Substitutions in a nanobody directed at a bacterial DUF488 domain-containing protein

Target, a bacterial DUF488 domain-containing protein (possibly a single domain of it): MTDLAARLHGWGYEGRTVDDLIEFAHATASTVVVDVRLTPISRRPGFSKRRLAAALDEAGLGYLHLRALGNPRDNRPGFAEPATPAGAAAHRRFASEVLTTEGARAAVDRLVELAGVTDLVVVCFEADQTTCHRRLVIEAVASHQLVAA

Starting nanobody, numbered sequentially rather than by an antibody scheme: EVQLVESGGGLVQAGDSLRLSCTASGRSISGLTVAWFRQAPGKEREFVSVIRLYDGITDYADSVRGRFSISADSAKNTVYLQMNSLKPEDTAVYYCAVGPVPSPRGFGREKNYDHWGQGTQVTVSS

Modelled complex:
Amino acid sequence: MTDLAARLHGWGYEGRTVDDLIEFAHATASTVVVDVRLTPISRRPGFSKRRLAAALDEAGLGYLHLRALGNPRDNRPGFAEPATPAGAAAHRRFASEVLTTEGARAAVDRLVELAGVTDLVVVCFEADQTTCHRRLVIEAVASHQLVAA
Amino acid sequence: EVQLVESGGGLVQAGDSLRLSCTASGRSISGLTVAWFRQAPGKEREFVSVIRLYDGITDYADSVRGRFSISADSAKNTVYLQMNSLKPEDTAVYYCAVGPVPSPRGFGREKNYDHWGQGTQVTVSS
Repeated sequence: MTDLAARLHGWGYEGRTVDDLIEFAHATASTVVVDVRLTPISRRPGFSKRRLAAALDEAGLGYLHLRALGNPRDNRPGFAEPATPAGAAAHRRFASEVLTTEGARAAVDRLVELAGVTDLVVVCFEADQTTCHRRLVIEAVASHQLVAA
Repeated sequence: EVQLVESGGGLVQAGDSLRLSCTASGRSISGLTVAWFRQAPGKEREFVSVIRLYDGITDYADSVRGRFSISADSAKNTVYLQMNSLKPEDTAVYYCAVGPVPSPRGFGREKNYDHWGQGTQVTVSS
């Protein structure tokens, strides 16, 4: 039995460049970068959706934006303090209000299918995965595999 | 191991339509890229159309753009090529191919596709 969640590698562009992302994708044998930002716009060079997809294509890498797995703007402050009551509330809200939507369930299904083909990089802003919703996305893939098995 | 079977070819007249099917067995193609190529007698095999199944992105050779449409039915593990306004120049054996082709730069390159069908003949008479 293949642990598909282990093929999802979290990565954040905080303090980093697109070249760093490409290097990380190659190092993990990932061929698709999955963007889980609600709004894929950034002042950091190359991390807005269109430019990121183009740079990845130049490197032979795929790009997939899963907006349905994005964290609402007003839910983001709690993620900065994960070990607090506000952090716990933000995590519960993401799990109960975002991951339960039809769009998010379909997006998790697509991640499970992709992970059967290739390792994946799951991208959002925060370098520290404990402060980003991408950890909950990766956990959702793990939970989906156990239920679907 | 994936096995691909094309169907839907035949003899038609110029201006007619045909729909080709490419059905996969042995494994799901949902995370892969499926392309159609064609080979006319005495010519090199050429790219026709592609669909990247994980997000539905499609592309077409210039010679068929606007006339052909590629689609998929994941539940049936099948990709379709709808061919409208057929011309005698479209006469060829049509092959479907599948592979892990993640980026658009690689869509039209035959060597990026790991598994190929046996082909289905399309003949368009004037």

All structures and effects on binding described here are computational predictions, not measurements.

Step 1. R105F, in CDR3, is predicted to be strongly deleterious. In the starting design, Arg105 lies against the target's helical Asp57 and Glu58 and hydrogen-bonds to Asp57 through its own backbone. With Phe, the nanobody has no reliable modelled placement on the target. A neutral aromatic ring is probably a poor replacement for a flexible, positive side chain beside two carboxylates.

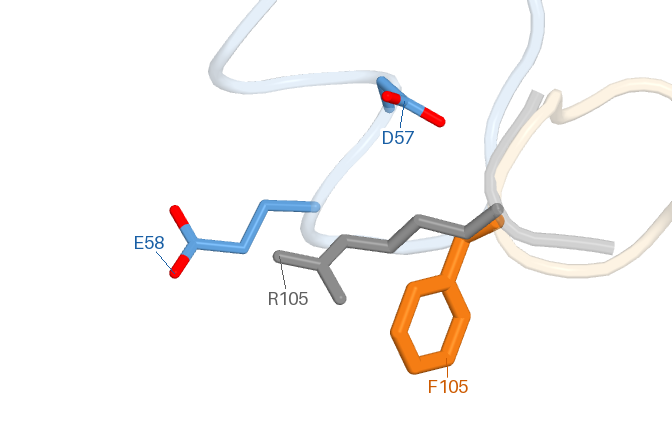
R105F near target Asp57 and Glu58, with the old side chain in gray, the new one in orange and target residues in blue. Here and below, any dashes link polar atoms that lie close in one sampled model; the text counts only contacts that most of the models share.

Step 2. With Y54I, in CDR2, the modelled interface deteriorates sharply. Tyr54 rests on a hydrophobic patch of the target, formed by strand residues Val32 and Leu64 and helical Leu114, while its backbone hydrogen-bonds to target Arg110. The Ile variant yields no dependable complex. Although Ile is hydrophobic, its shorter, branched side chain may be unable to span the patch as a ring does.

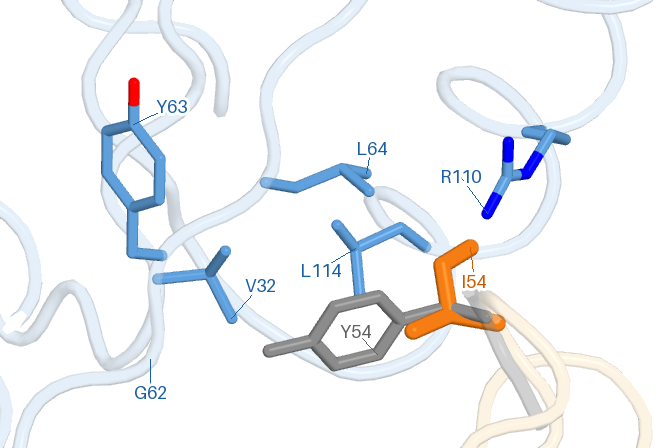
Y54I with target Val32, Leu64, Arg110 and Leu114.

Step 3. The neighbouring CDR2 substitution D55Y is predicted to be very harmful. Asp55 only grazes target Tyr63, Leu64 and Arg110, yet with Tyr in its place the binding mode becomes uncertain. Such light contacts do not explain the effect. A favorable charge near Arg110 may be lost, or the ring may be too bulky for the site.

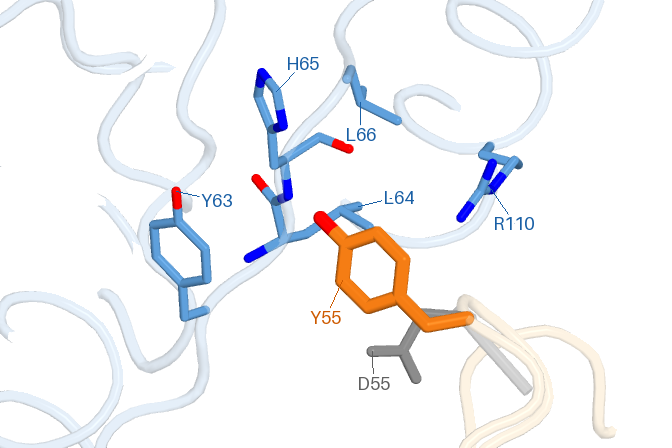
D55Y, laid onto the earlier design's pose, near target Tyr63, Leu64 and Arg110.

Step 4. G31L, in CDR1, causes a large deterioration of the modelled interface. Gly31 sits at the edge of contact with Leu114 and Val117 on a target helix, and the Leu variant cannot be placed with confidence. These hydrophobic neighbours would suit Leu chemically, so a likely difficulty is that the loop runs too close to the helix for so large a side chain.

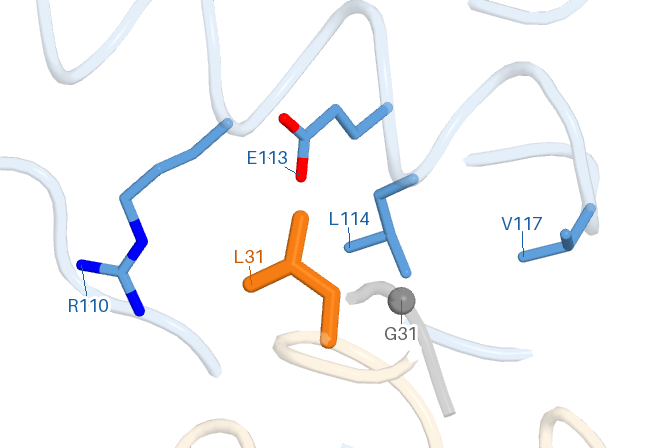
G31L facing target Arg110, Glu113, Leu114 and Val117.

Step 5. S30G, also in CDR1, is predicted to be beneficial. Ser30 makes only marginal contact with target Glu113, whereas Gly30 forms a backbone hydrogen bond to it, and the nanobody's Ser28 gains a hydrogen bond to the same glutamate. The conformational freedom of Gly plausibly lets the loop turn its donors toward the carboxylate. S30G is carried forward in the working design.

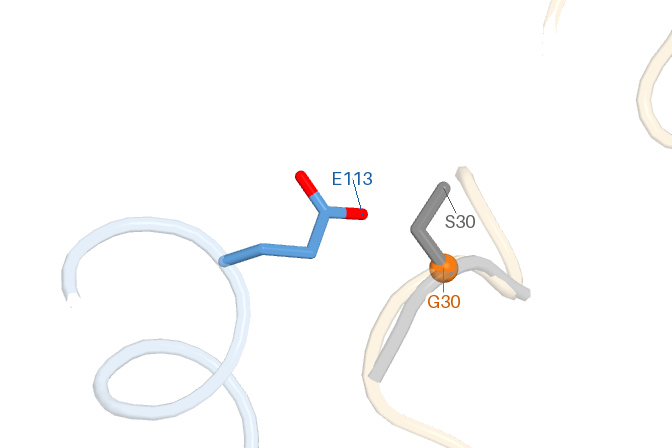
S30G beside target Glu113.

Step 6. The modelled interface deteriorates greatly with S103K, in CDR3. Ser103 hydrogen-bonds to both the side chain and the backbone of target Asp57 and fits against Gly60 and Leu61 in the adjoining target loop. No credible binding mode emerges for the Lys variant. Its charge complements Asp57, but the long side chain probably cannot reproduce the close-range bonds of a small hydroxyl-bearing residue.

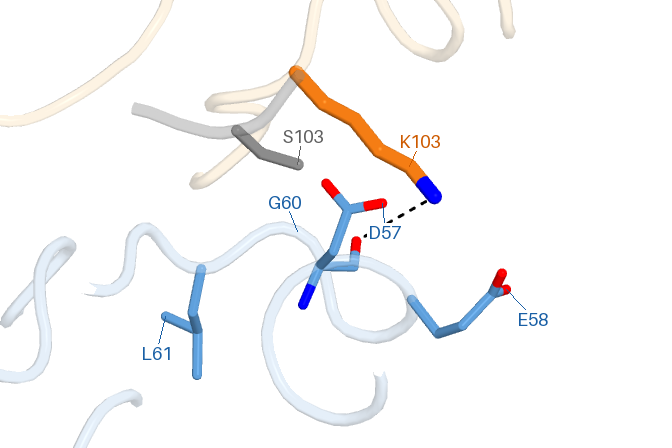
S103K with target Asp57, Glu58, Gly60 and Leu61.

Step 7. P104D, at the next CDR3 position, is predicted to be highly deleterious. Pro104 lies against target Asp57, and replacing it leaves the complex without a well-defined arrangement. Asp would bring a negative charge up to an acidic surface. It would also remove the ring that restrains the backbone between the nanobody's Ser103 and Arg105, and either change could be responsible.

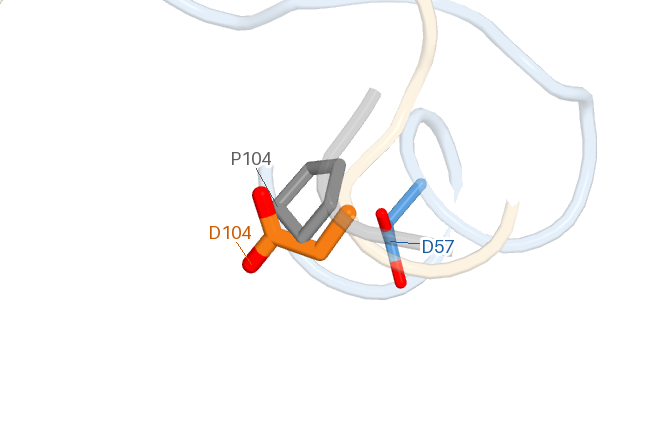
P104D next to target Asp57.

Step 8. Together, G30F in CDR1 and P100G and R105N in CDR3 are predicted to be very harmful. In the working design, Gly30 hydrogen-bonds to target Glu113 and Pro100 brushes target Val117. Arg105 forms a salt bridge with target Glu58 in addition to its contacts with Asp57. The variant has no trustworthy placement. Added bulk at position 30, a looser backbone at 100 and lost charge at 105 are all possible causes that this step cannot separate.

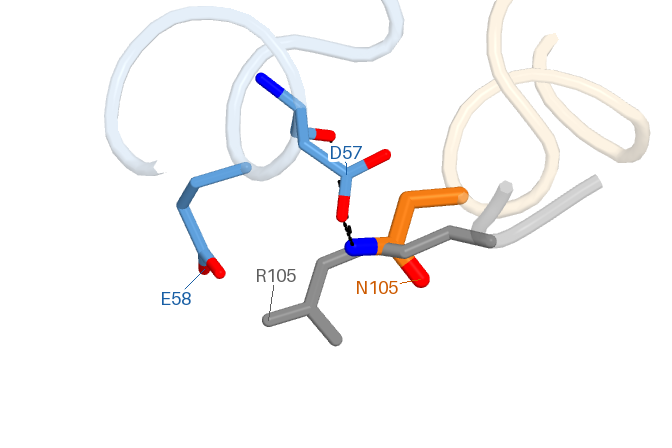
R105N near target Asp57 and Glu58.

Step 9. When S28Y in CDR1 is combined with S103T and R105N in CDR3, the modelled interface again deteriorates severely. All three original residues make polar contacts with the target: Ser28 with Glu113, Ser103 with Asp57, and Arg105 with Asp57 and Glu58. How the variant would sit on the target is unresolved. R105N is shared with step 8, which fits a preference for positive charge there, but it is isolated in neither step. The effect of the conservative S103T likewise remains unknown.

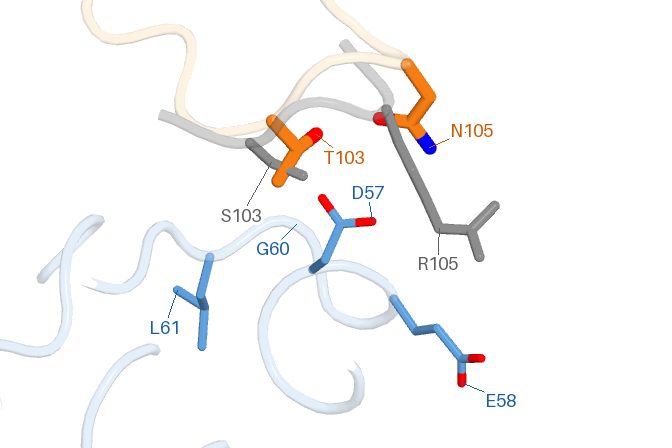
S103T and R105N with target Asp57, Glu58, Gly60 and Leu61.

Step 10. G31A, in CDR1, is predicted to be helpful. Where Gly31 only skims target Glu113, Leu114 and Val117, Ala31 packs against Glu113 and Leu114. Taken with step 4, this suggests a shallow space beside the helix that a methyl group fills and Leu overfills. The working design now includes G31A.

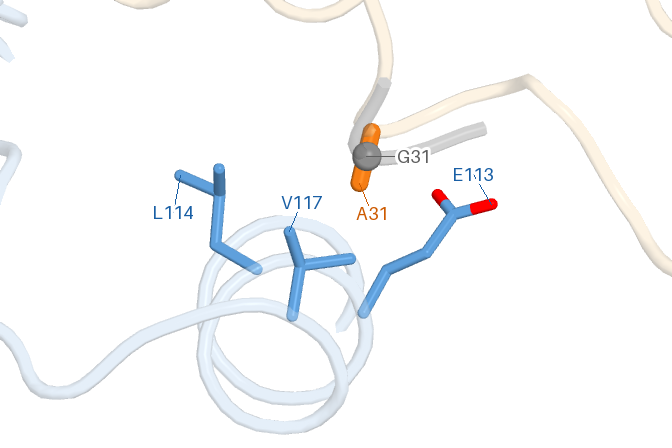
G31A against target Glu113, Leu114 and Val117.

Step 11. The CDR1 substitution S28N is predicted to be deleterious. Ser28 hydrogen-bonds to target Glu113, while Asn28 keeps no consistent contact with the target. An amide can also donate a hydrogen bond, but its different reach and geometry apparently do not suit this site. Ser28 is retained.

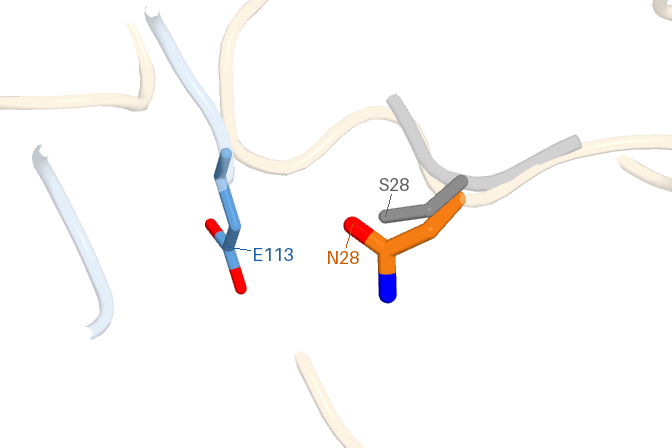
S28N near target Glu113.

Step 12. The modelled interface improves with G106R, in CDR3. Gly106 has no persistent contact with the target, and Arg106 only just reaches target Gly60. The clearer changes lie elsewhere: the nanobody's Arg52 gains a hydrogen bond to the backbone of target Tyr63, and its Pro102 now packs against target Val32. The benefit may therefore be indirect, through a shift or stiffening of CDR3, perhaps helped by extra positive charge near the acidic helix. G106R joins the working design.

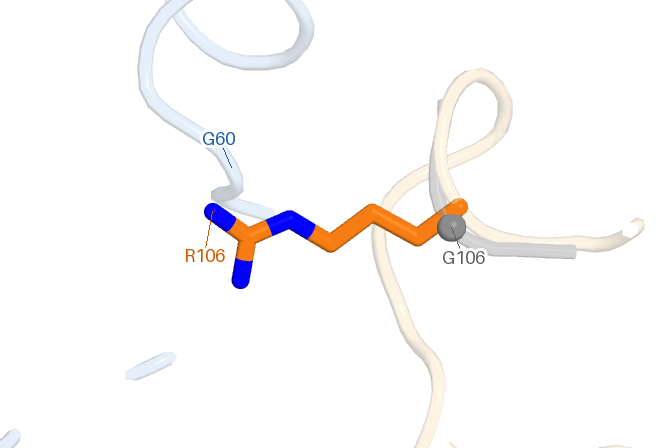
G106R near target Gly60.

Step 13. Y54F, in CDR2, is predicted to be strongly harmful. Phe54 keeps the contacts that Tyr54 makes, packing on target Val32, Leu64 and Leu114 with a backbone hydrogen bond to Arg110. However, both contacts gained in step 12 disappear, that of Arg52 with target Tyr63 and that of Pro102 with target Val32. The local contacts do not explain so large an effect. In this sequence context, removing the hydroxyl may subtly alter how the loops sit on the target.

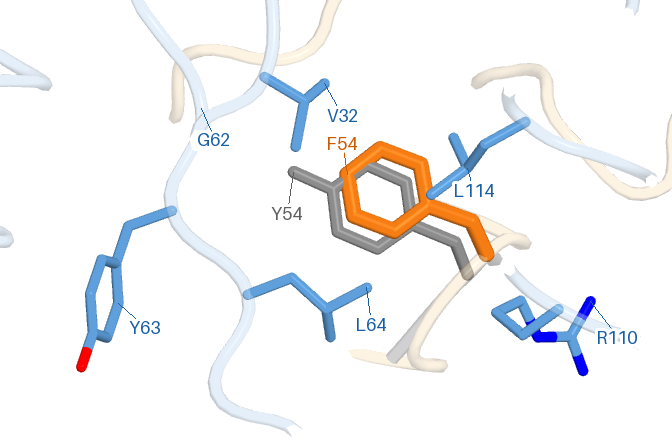
Y54F with target Val32, Tyr63, Leu64, Arg110 and Leu114.

Step 14. A large deterioration of the modelled interface follows S103Q, in CDR3. Ser103 still makes its two hydrogen bonds to target Asp57 and lies against Gly60 and Leu61, whereas the Gln variant settles into no convincing complex. Gln is neutral and able to hydrogen-bond, so this result and that for Lys in step 6 point to side-chain size, more than charge, as the likely constraint.

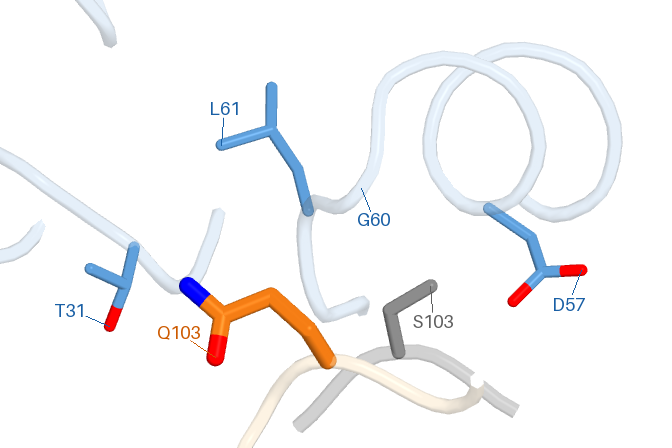
S103Q with target Thr31, Asp57, Gly60 and Leu61.

Step 15. Y54I, now made in a working design carrying S30G, G31A and G106R, is once more predicted to be strongly deleterious. Tyr54 covers target Val32, Leu64 and Leu114 and bonds through its backbone to Arg110, and with Ile the placement is again uncertain. Since Phe at least preserves these contacts, an aromatic ring appears to matter more here than hydrophobicity alone.

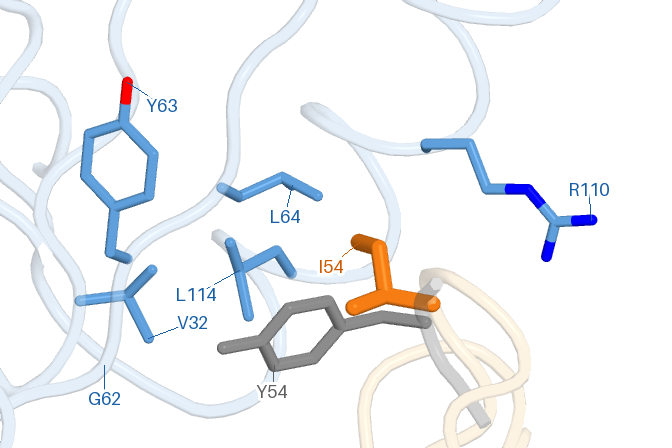
Y54I with target Val32, Tyr63, Leu64, Arg110 and Leu114.

Step 16. R105Y, in CDR3, is predicted to be very harmful. Arg105 packs along target Asp57 and Glu58 and keeps its backbone hydrogen bond to Asp57, although the salt bridge is not seen in the current model. The Tyr variant, like the Phe variant of step 1, lacks a reliable binding mode. A hydroxyl on the ring seems to be no substitute for the charge and flexibility of Arg.

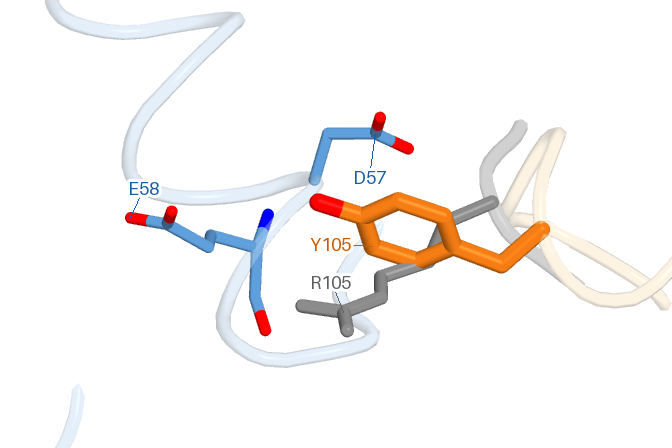
R105Y near target Asp57 and Glu58.

Step 17. With Y54F and I57A in CDR2 and P100L in CDR3 made together, the modelled interface improves. Phe54 retains the hydrophobic contacts and backbone hydrogen bond of Tyr54 and also packs against target Arg110. Leu100 reaches the target's loop residue Thr118, whereas Pro100 only brushes Val117. Neither Ile nor Ala at nanobody position 57 contacts the target steadily. The bond from Arg52 to target Tyr63 is lost, as in step 13, but Pro102 stays on target Val32. Because Y54F alone is predicted to be harmful, one or both companions presumably offset or reverse its effect. The added packing of Leu100 is a plausible contributor, though neither companion is tested alone. All three substitutions are kept.

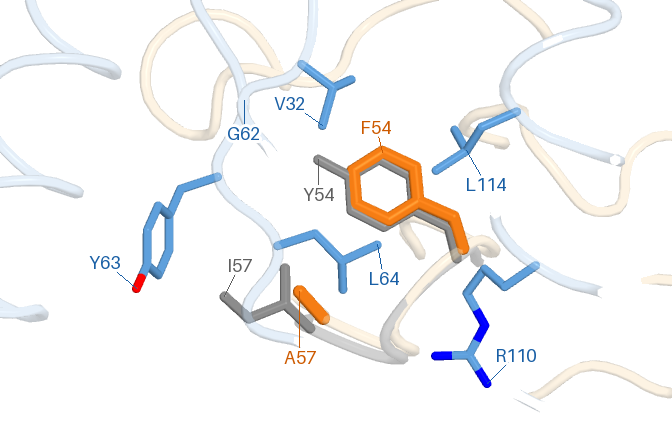
Y54F and I57A with target Val32, Tyr63, Leu64, Arg110 and Leu114.

The design from step 17 is the best overall and carries S30G, G31A, Y54F, I57A, P100L and G106R. Its interface is modelled with confidence and is predicted to be far better than that of the starting nanobody.

Final sequence: EVQLVESGGGLVQAGDSLRLSCTASGRSIGALTVAWFRQAPGKEREFVSVIRLFDGATDYADSVRGRFSISADSAKNTVYLQMNSLKPEDTAVYYCAVGLVPSPRRFGREKNYDHWGQGTQVTVSS

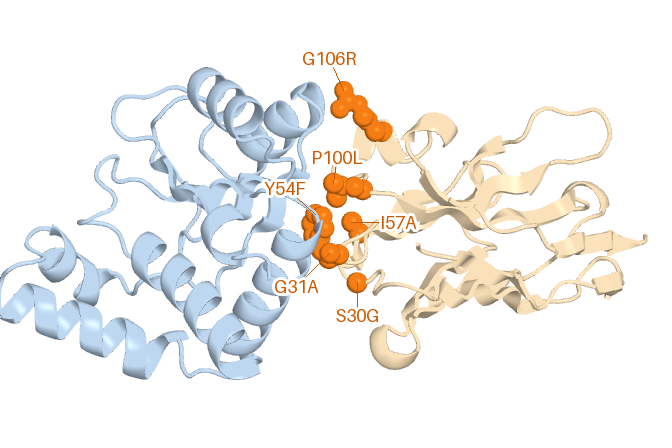
The final complex, with the target in pale blue, the nanobody in pale orange and side chains that differ from the start as orange spheres.

The predictions favor a binder that engages three parts of this target. At the acidic pair Asp57 and Glu58, they favor the CDR3 sequence Ser103, Pro104, Arg105, which supplies a small hydrogen-bonding side chain, a rigid link and a positive charge. Pro102 extends this contact to target Thr31, Val32 and Gly62, and Arg is preferred to Gly at position 106, probably for indirect reasons.

On the target's hydrophobic patch of Val32, Leu64 and Leu114, the predictions favor an aromatic ring at nanobody position 54, with its backbone bonded to target Arg110. Tyr serves there, while Phe is favored only in the company of Ala57 and Leu100, the latter resting on target Thr118. Along the target helix bearing Glu113, Leu114 and Val117, they favor small CDR1 residues: Ser28 to hydrogen-bond to Glu113, Gly30 for a close backbone approach and Ala31 for shallow packing, with Leu32 against Val117.

The predictions disfavor long side chains at nanobody position 103, a negative charge at 104, aromatic rings at 55 and 105, Ile at 54, Leu at 31 and Asn at 28.